# Nanobody variants against CdiI

The target was CdiI from Gammaproteobacteria.

Target sequence: MADFEYYIKVGMALRCNSEGLWYLSMGDQVFFLQEEESFWRVLVLLEKPYEEVREKLEGGFCYLNVVLAGLDSESDYWIGLALSWIEQGGVEVSDVLLARLEGVVEGRSASQKNRHKAFSVLRKTGG

Starting nanobody, numbered sequentially along the chain: QLQLVESGGGLVQPGGSLRLSCEASGFTYYSNSDYWYRQAPGKQRELVAFINSSGTTYYADSVKGRFTISRDNAKNTVYLQMNSLRPEDTAIYYCAKEVYPRHRPLTYWGKGTPVTVSS

All structures and effects on binding described here were computed predictions, not measurements.

## 1. Y35->W

In the nanobody's CDR1, Y35 lay against target F32 and hydrogen-bonded to its backbone. With Y35->W, predicted binding was far weaker, and the variant could not be placed reliably. Tryptophan is bulkier and lacks the tyrosine hydroxyl, so it probably could not reproduce that fit.

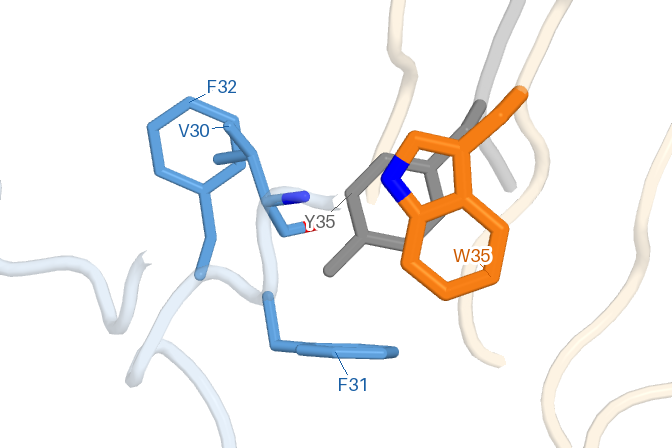
Y35->W beside target V30, F31 and F32, with the old side chain gray, the new one orange and target residues blue. Only one of the repeated predictions is pictured each time, with dashes for its possible hydrogen bonds; the text counts only contacts that most of the models share.

## 2. Y58->V + Y100->R

This round replaced Y58 in CDR2, which touched target F32, and Y100 in CDR3, which covered target E35, E37 and S38. The pair came out far behind in the prediction. No dependable pose emerged, and the loss of either aromatic surface could have been responsible.

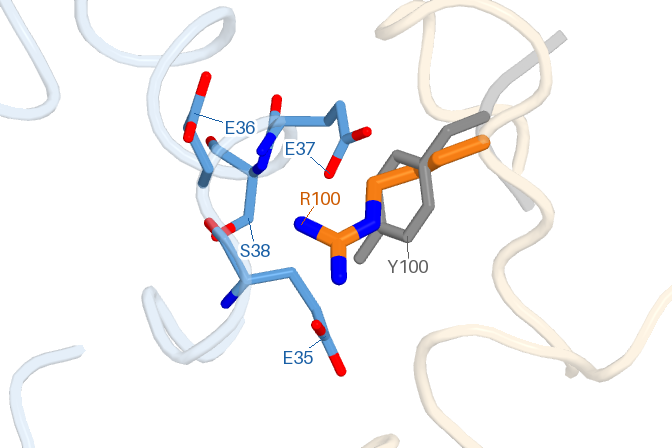
Y100->R overlaid on the parent's pose, near target E35, E37 and S38.

## 3. S31->K

S31 in CDR1 only grazed target E37. Lysine here was predicted to improve binding greatly, and the variant became the parent. K31 rested against target E37 and formed salt bridges with E35 and E37, suggesting that a long, positive side chain suited this acidic patch. Elsewhere, nanobody S33 gained a hydrogen bond to target E35, while Y35 lost its bond to the target backbone.

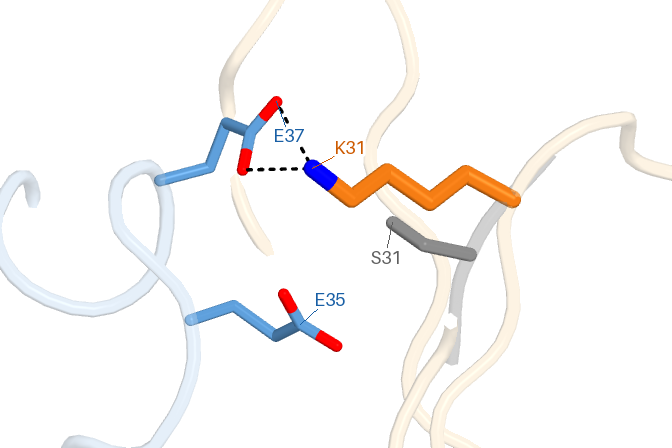
S31->K with target E35 and E37.

## 4. S33->R

Arginine replaced S33, the CDR1 residue now hydrogen-bonded to target E35. The mutation was expected to hurt badly, and it left the binding pose uncertain. Despite the nearby negative charge, there may have been too little room for so large a side chain.

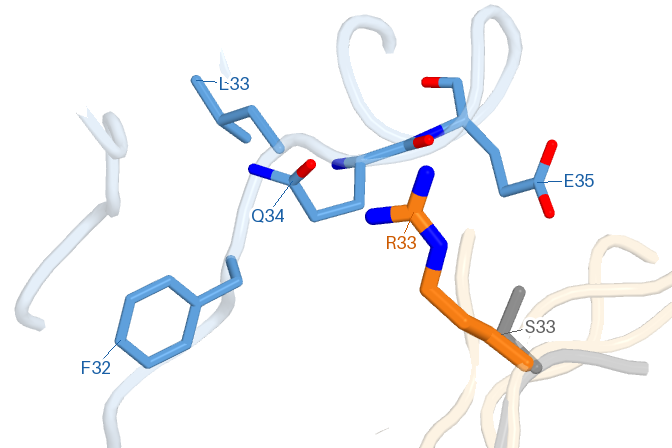
S33->R overlaid on the parent's pose, alongside target F32 through E35.

## 5. P105->H

P105 in CDR3 sat against W40 and R41 in a target helix. Histidine made predicted binding much weaker, with no trustworthy contacts to examine. The compact proline ring plausibly both fitted this surface and held the loop in shape.

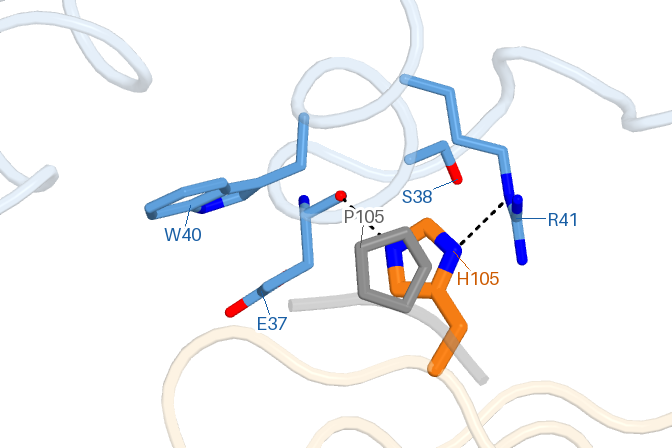
P105->H among target E37, S38, W40 and R41.

## 6. Y59->P

Y59 in CDR2 made only marginal contact with target E19. Predicted binding was essentially unchanged by Y59->P, and the parent was kept. P59 had no consistent target contact, although nanobody R45 gained a salt bridge to target D28 and Y35 regained its hydrogen bond to the target backbone. Position 59 appeared to contribute little directly.

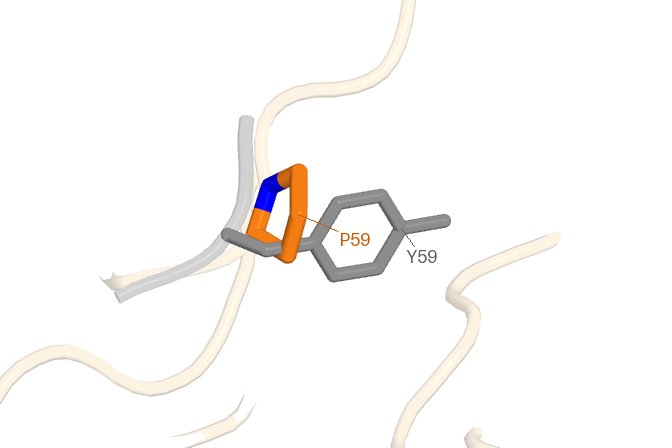
Y59->P with the parent overlaid on the variant's pose and no target residue close enough to draw.

## 7. Y58->R + R104->L

In the parent, Y58 hydrogen-bonded to target E19 and touched E19 and L21, while R104 in CDR3 leaned on target W40. Mutating both was predicted to impair binding severely. The resulting complex was too uncertain to interpret. Lost packing at either site was a possible cause, but the two effects could not be separated.

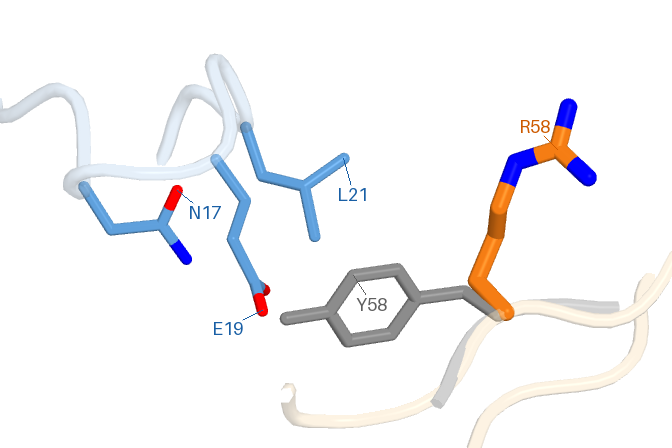
Y58->R overlaid on the parent's pose, near target N17, E19 and L21.

## 8. S53->H + Y58->K

Both mutations fell in CDR2, where S53 hydrogen-bonded to target E35 through its backbone and side chain, and Y58 contacted target E19 and L21. The variant finished far behind the parent in the prediction, without a well-defined pose. Histidine may have crowded target E35, or lysine may have been a poor substitute for the tyrosine ring.

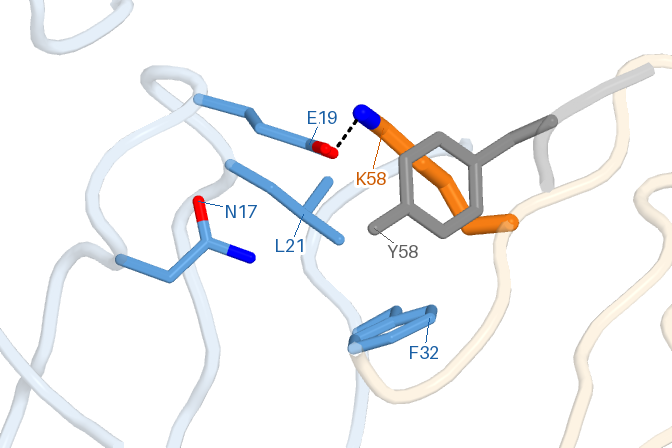
Y58->K with target N17, E19, L21 and F32.

## 9. F50->S

F50 in CDR2 was in contact with target L21 and Q34. After F50->S, predicted binding was much weaker. S50 touched target F32 instead, and nanobody R104 gained a hydrogen bond to the backbone of target S73. Those contacts apparently could not make up for the removal of a large hydrophobic ring.

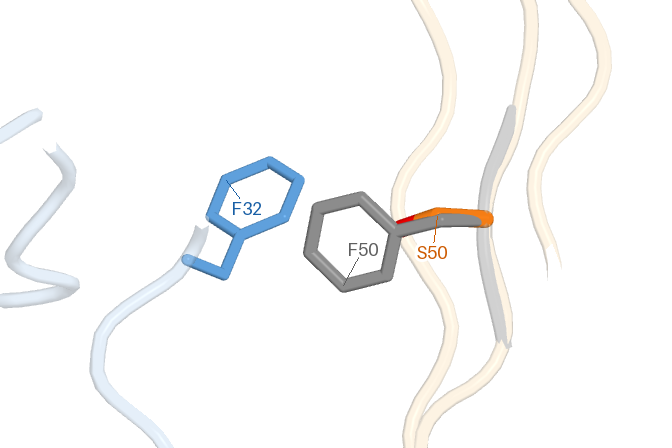
F50->S beside target F32, with the parent overlaid on the variant's pose.

## 10. Y100->R + P105->I

Within CDR3, Y100 lay over target E35 and E37, and P105 over target W40 and R41. The double mutation was expected to hurt greatly, and no reliable placement was found. Any attraction between arginine and the target glutamates seemed insufficient to offset lost ring packing or an altered loop shape.

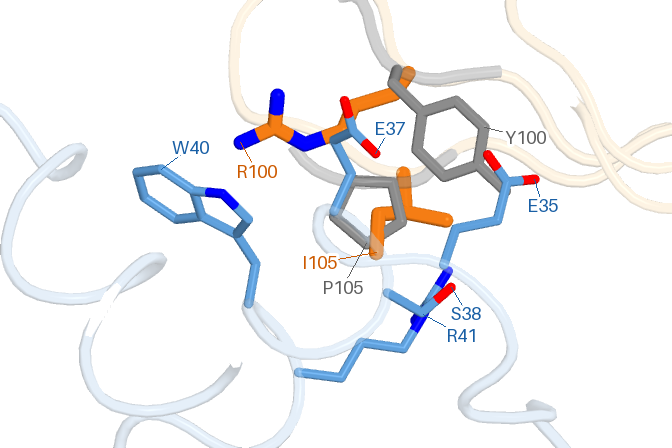
Y100->R + P105->I with target E35, E37, S38, W40 and R41.

## 11. S53->T

Threonine added a methyl group at S53, whose backbone and hydroxyl both bonded to target E35. This variant came out behind in the prediction. T53 preserved those bonds and added packing against E35, and nanobody S33 and Y35 gained hydrogen bonds to target Q34. However, K31 lost its salt bridge to target E35, so the extra bulk may have disturbed the arrangement around that glutamate.

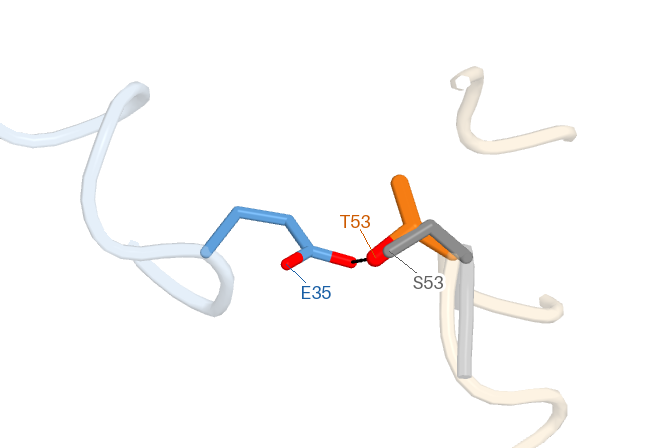
S53->T next to target E35.

## 12. Y100->P

Y100, resting on target E35 and E37, was next changed on its own. Proline was predicted to impair binding sharply, and its contacts could not be established. It probably gave up the broad surface of tyrosine and may also have distorted the CDR3 backbone.

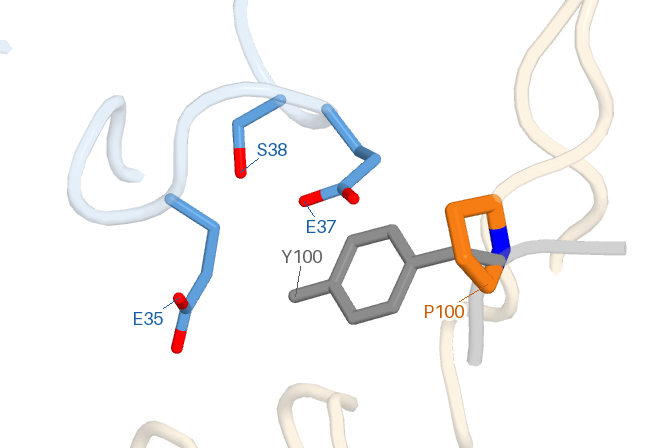
Y100->P near target E35, E37 and S38.

## 13. H103->F

In the parent, H103 of CDR3 only brushed target E37 and W40. Predicted binding was stronger with phenylalanine, which was carried forward alongside K31. F103 pressed against target E37, and its backbone hydrogen-bonded to target W40. Nanobody Y35 recovered its bond to the target F32 backbone, though S33 lost its bond to target E35. The larger ring may have seated the loop more closely.

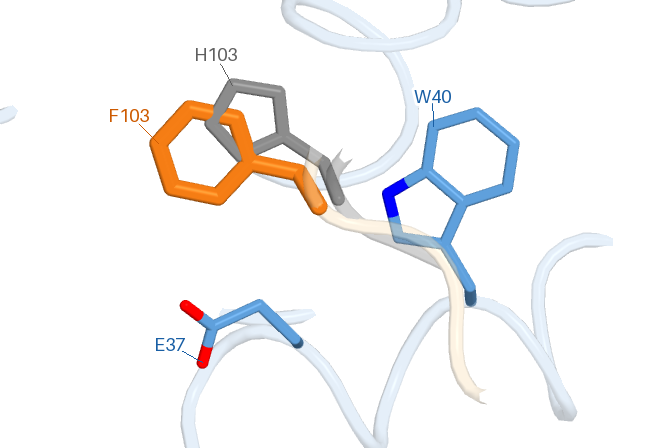
H103->F with target E37 and W40.

## 14. K31->Y

K31 touched target E35 and E37 in the new parent and formed a salt bridge with E37. Tyrosine put the variant far behind in the prediction and left its pose unresolved. Together with round 3, this suggested that the position needed positive charge more than bulk.

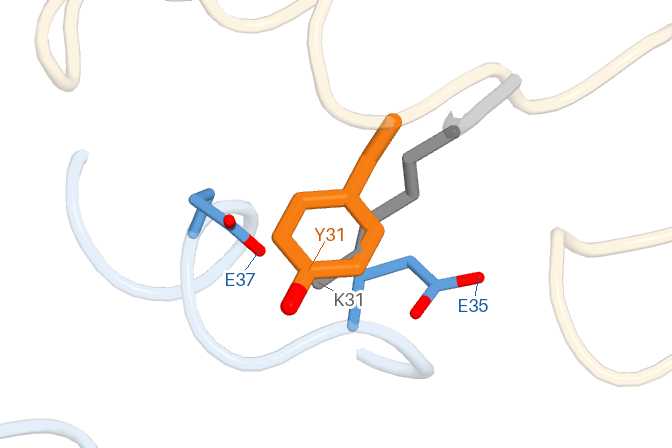
K31->Y overlaid on the parent's pose, beside target E35 and E37.

## 15. Y58->M + E98->Q

Y58 now rested on target F32, and E98 in CDR3 formed a salt bridge with target R41. With both mutated, predicted binding was far weaker. M58 contacted target L21 and F32, Q98 made only a hydrogen bond to R41, and nanobody N52 lost its bond to the target Q34 backbone. Removal of the charge pair was a plausible cause, although losing the tyrosine ring could also have mattered.

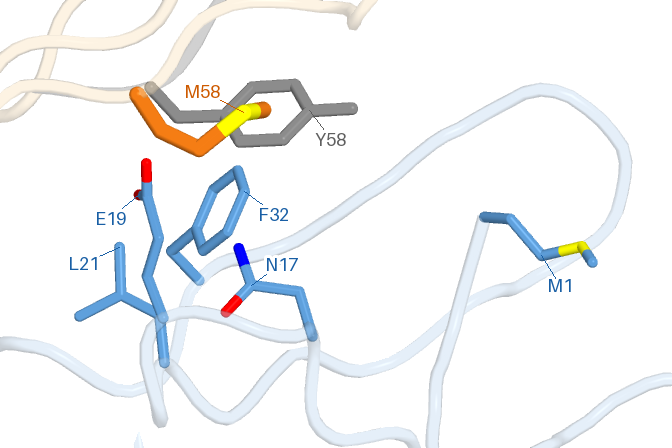
Y58->M among target M1, N17, E19, L21 and F32.

## 16. Y100->N

Asparagine replaced Y100, which still lay against target E35 and E37. The mutation was expected to hurt severely, and no credible pose was obtained. Because asparagine does not restrict the backbone as proline does, loss of the aromatic surface was the simplest explanation for both this result and round 12.

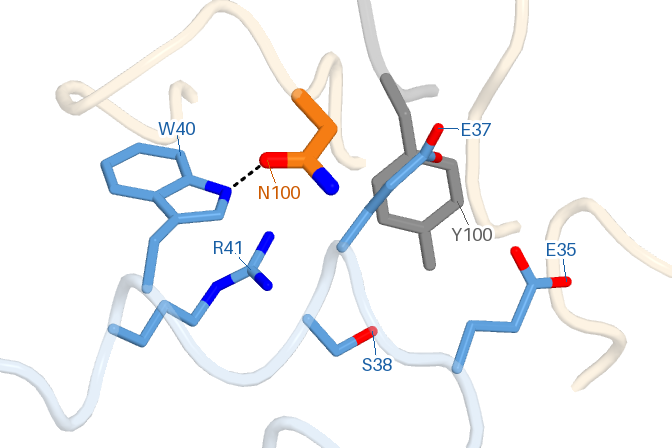
Y100->N with target E35, E37, S38, W40 and R41.

## 17. N52->S + F103->K

N52 in CDR2 hydrogen-bonded to the backbone of target Q34, while F103 touched target E37 and bonded to W40 through its own backbone. The double mutant came out ahead in the prediction and replaced the parent. S52 settled against target Q34, and K103 kept contact with target E37 while forming a salt bridge to D72. Nanobody Y100 also gained contact with target S38. The new charge pair may have outweighed the lost hydrogen bonds and the closeness of K103 to the target's positive R100, but neither mutation was tested alone.

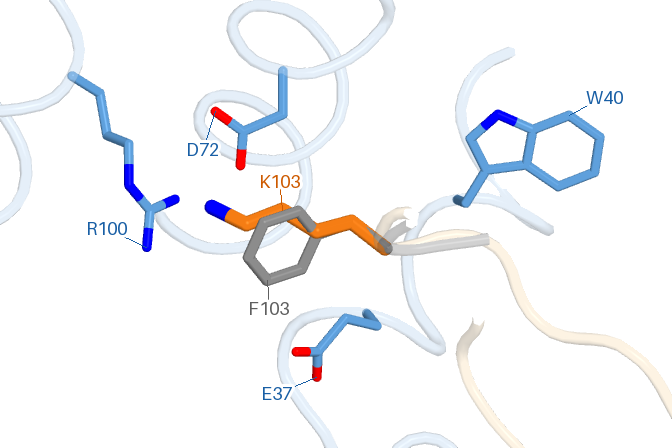
F103->K with target E37, W40, D72 and R100.

## Final design and target preferences

The best design overall came from round 17. It carried S31->K + N52->S + H103->K, and its predicted binding was far stronger than that of the starting nanobody.

Final sequence: QLQLVESGGGLVQPGGSLRLSCEASGFTYYKNSDYWYRQAPGKQRELVAFISSSGTTYYADSVKGRFTISRDNAKNTVYLQMNSLRPEDTAIYYCAKEVYPRKRPLTYWGKGTPVTVSS

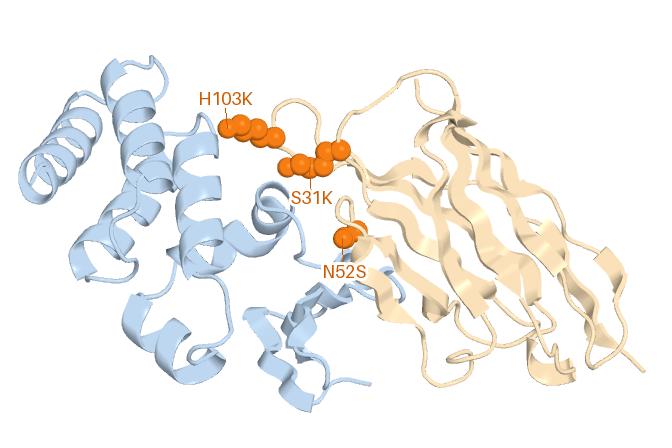
The final complex, with the target pale blue, the nanobody pale orange and side chains that differ from the start as orange spheres.

The predictions favored positive charge at particular places along the target's acidic surface. The clearest case was lysine at nanobody position 31, facing target E35 and E37. At position 103, phenylalanine was preferred to histidine, and lysine reaching target D72 did better still when paired with S52. Nanobody E98 supplied the opposite charge for target R41, although its contribution was not isolated.

The modelled interface also relied on ring-shaped side chains: Y35 and F50 around target F32 and Q34, Y100 across target E35, E37 and S38, and P105 against target W40 and R41. Nanobody Y58 may belong in this group, but it was only ever mutated together with another residue. Near target E35, small serines were preferred at nanobody positions 33 and 53.

The predictions argued against enlarging those serines or Y35, replacing F50, Y100 or P105, and removing the charge at position 31. They favored adding a positive residue where it had room to reach a target carboxylate while leaving this ring packing intact.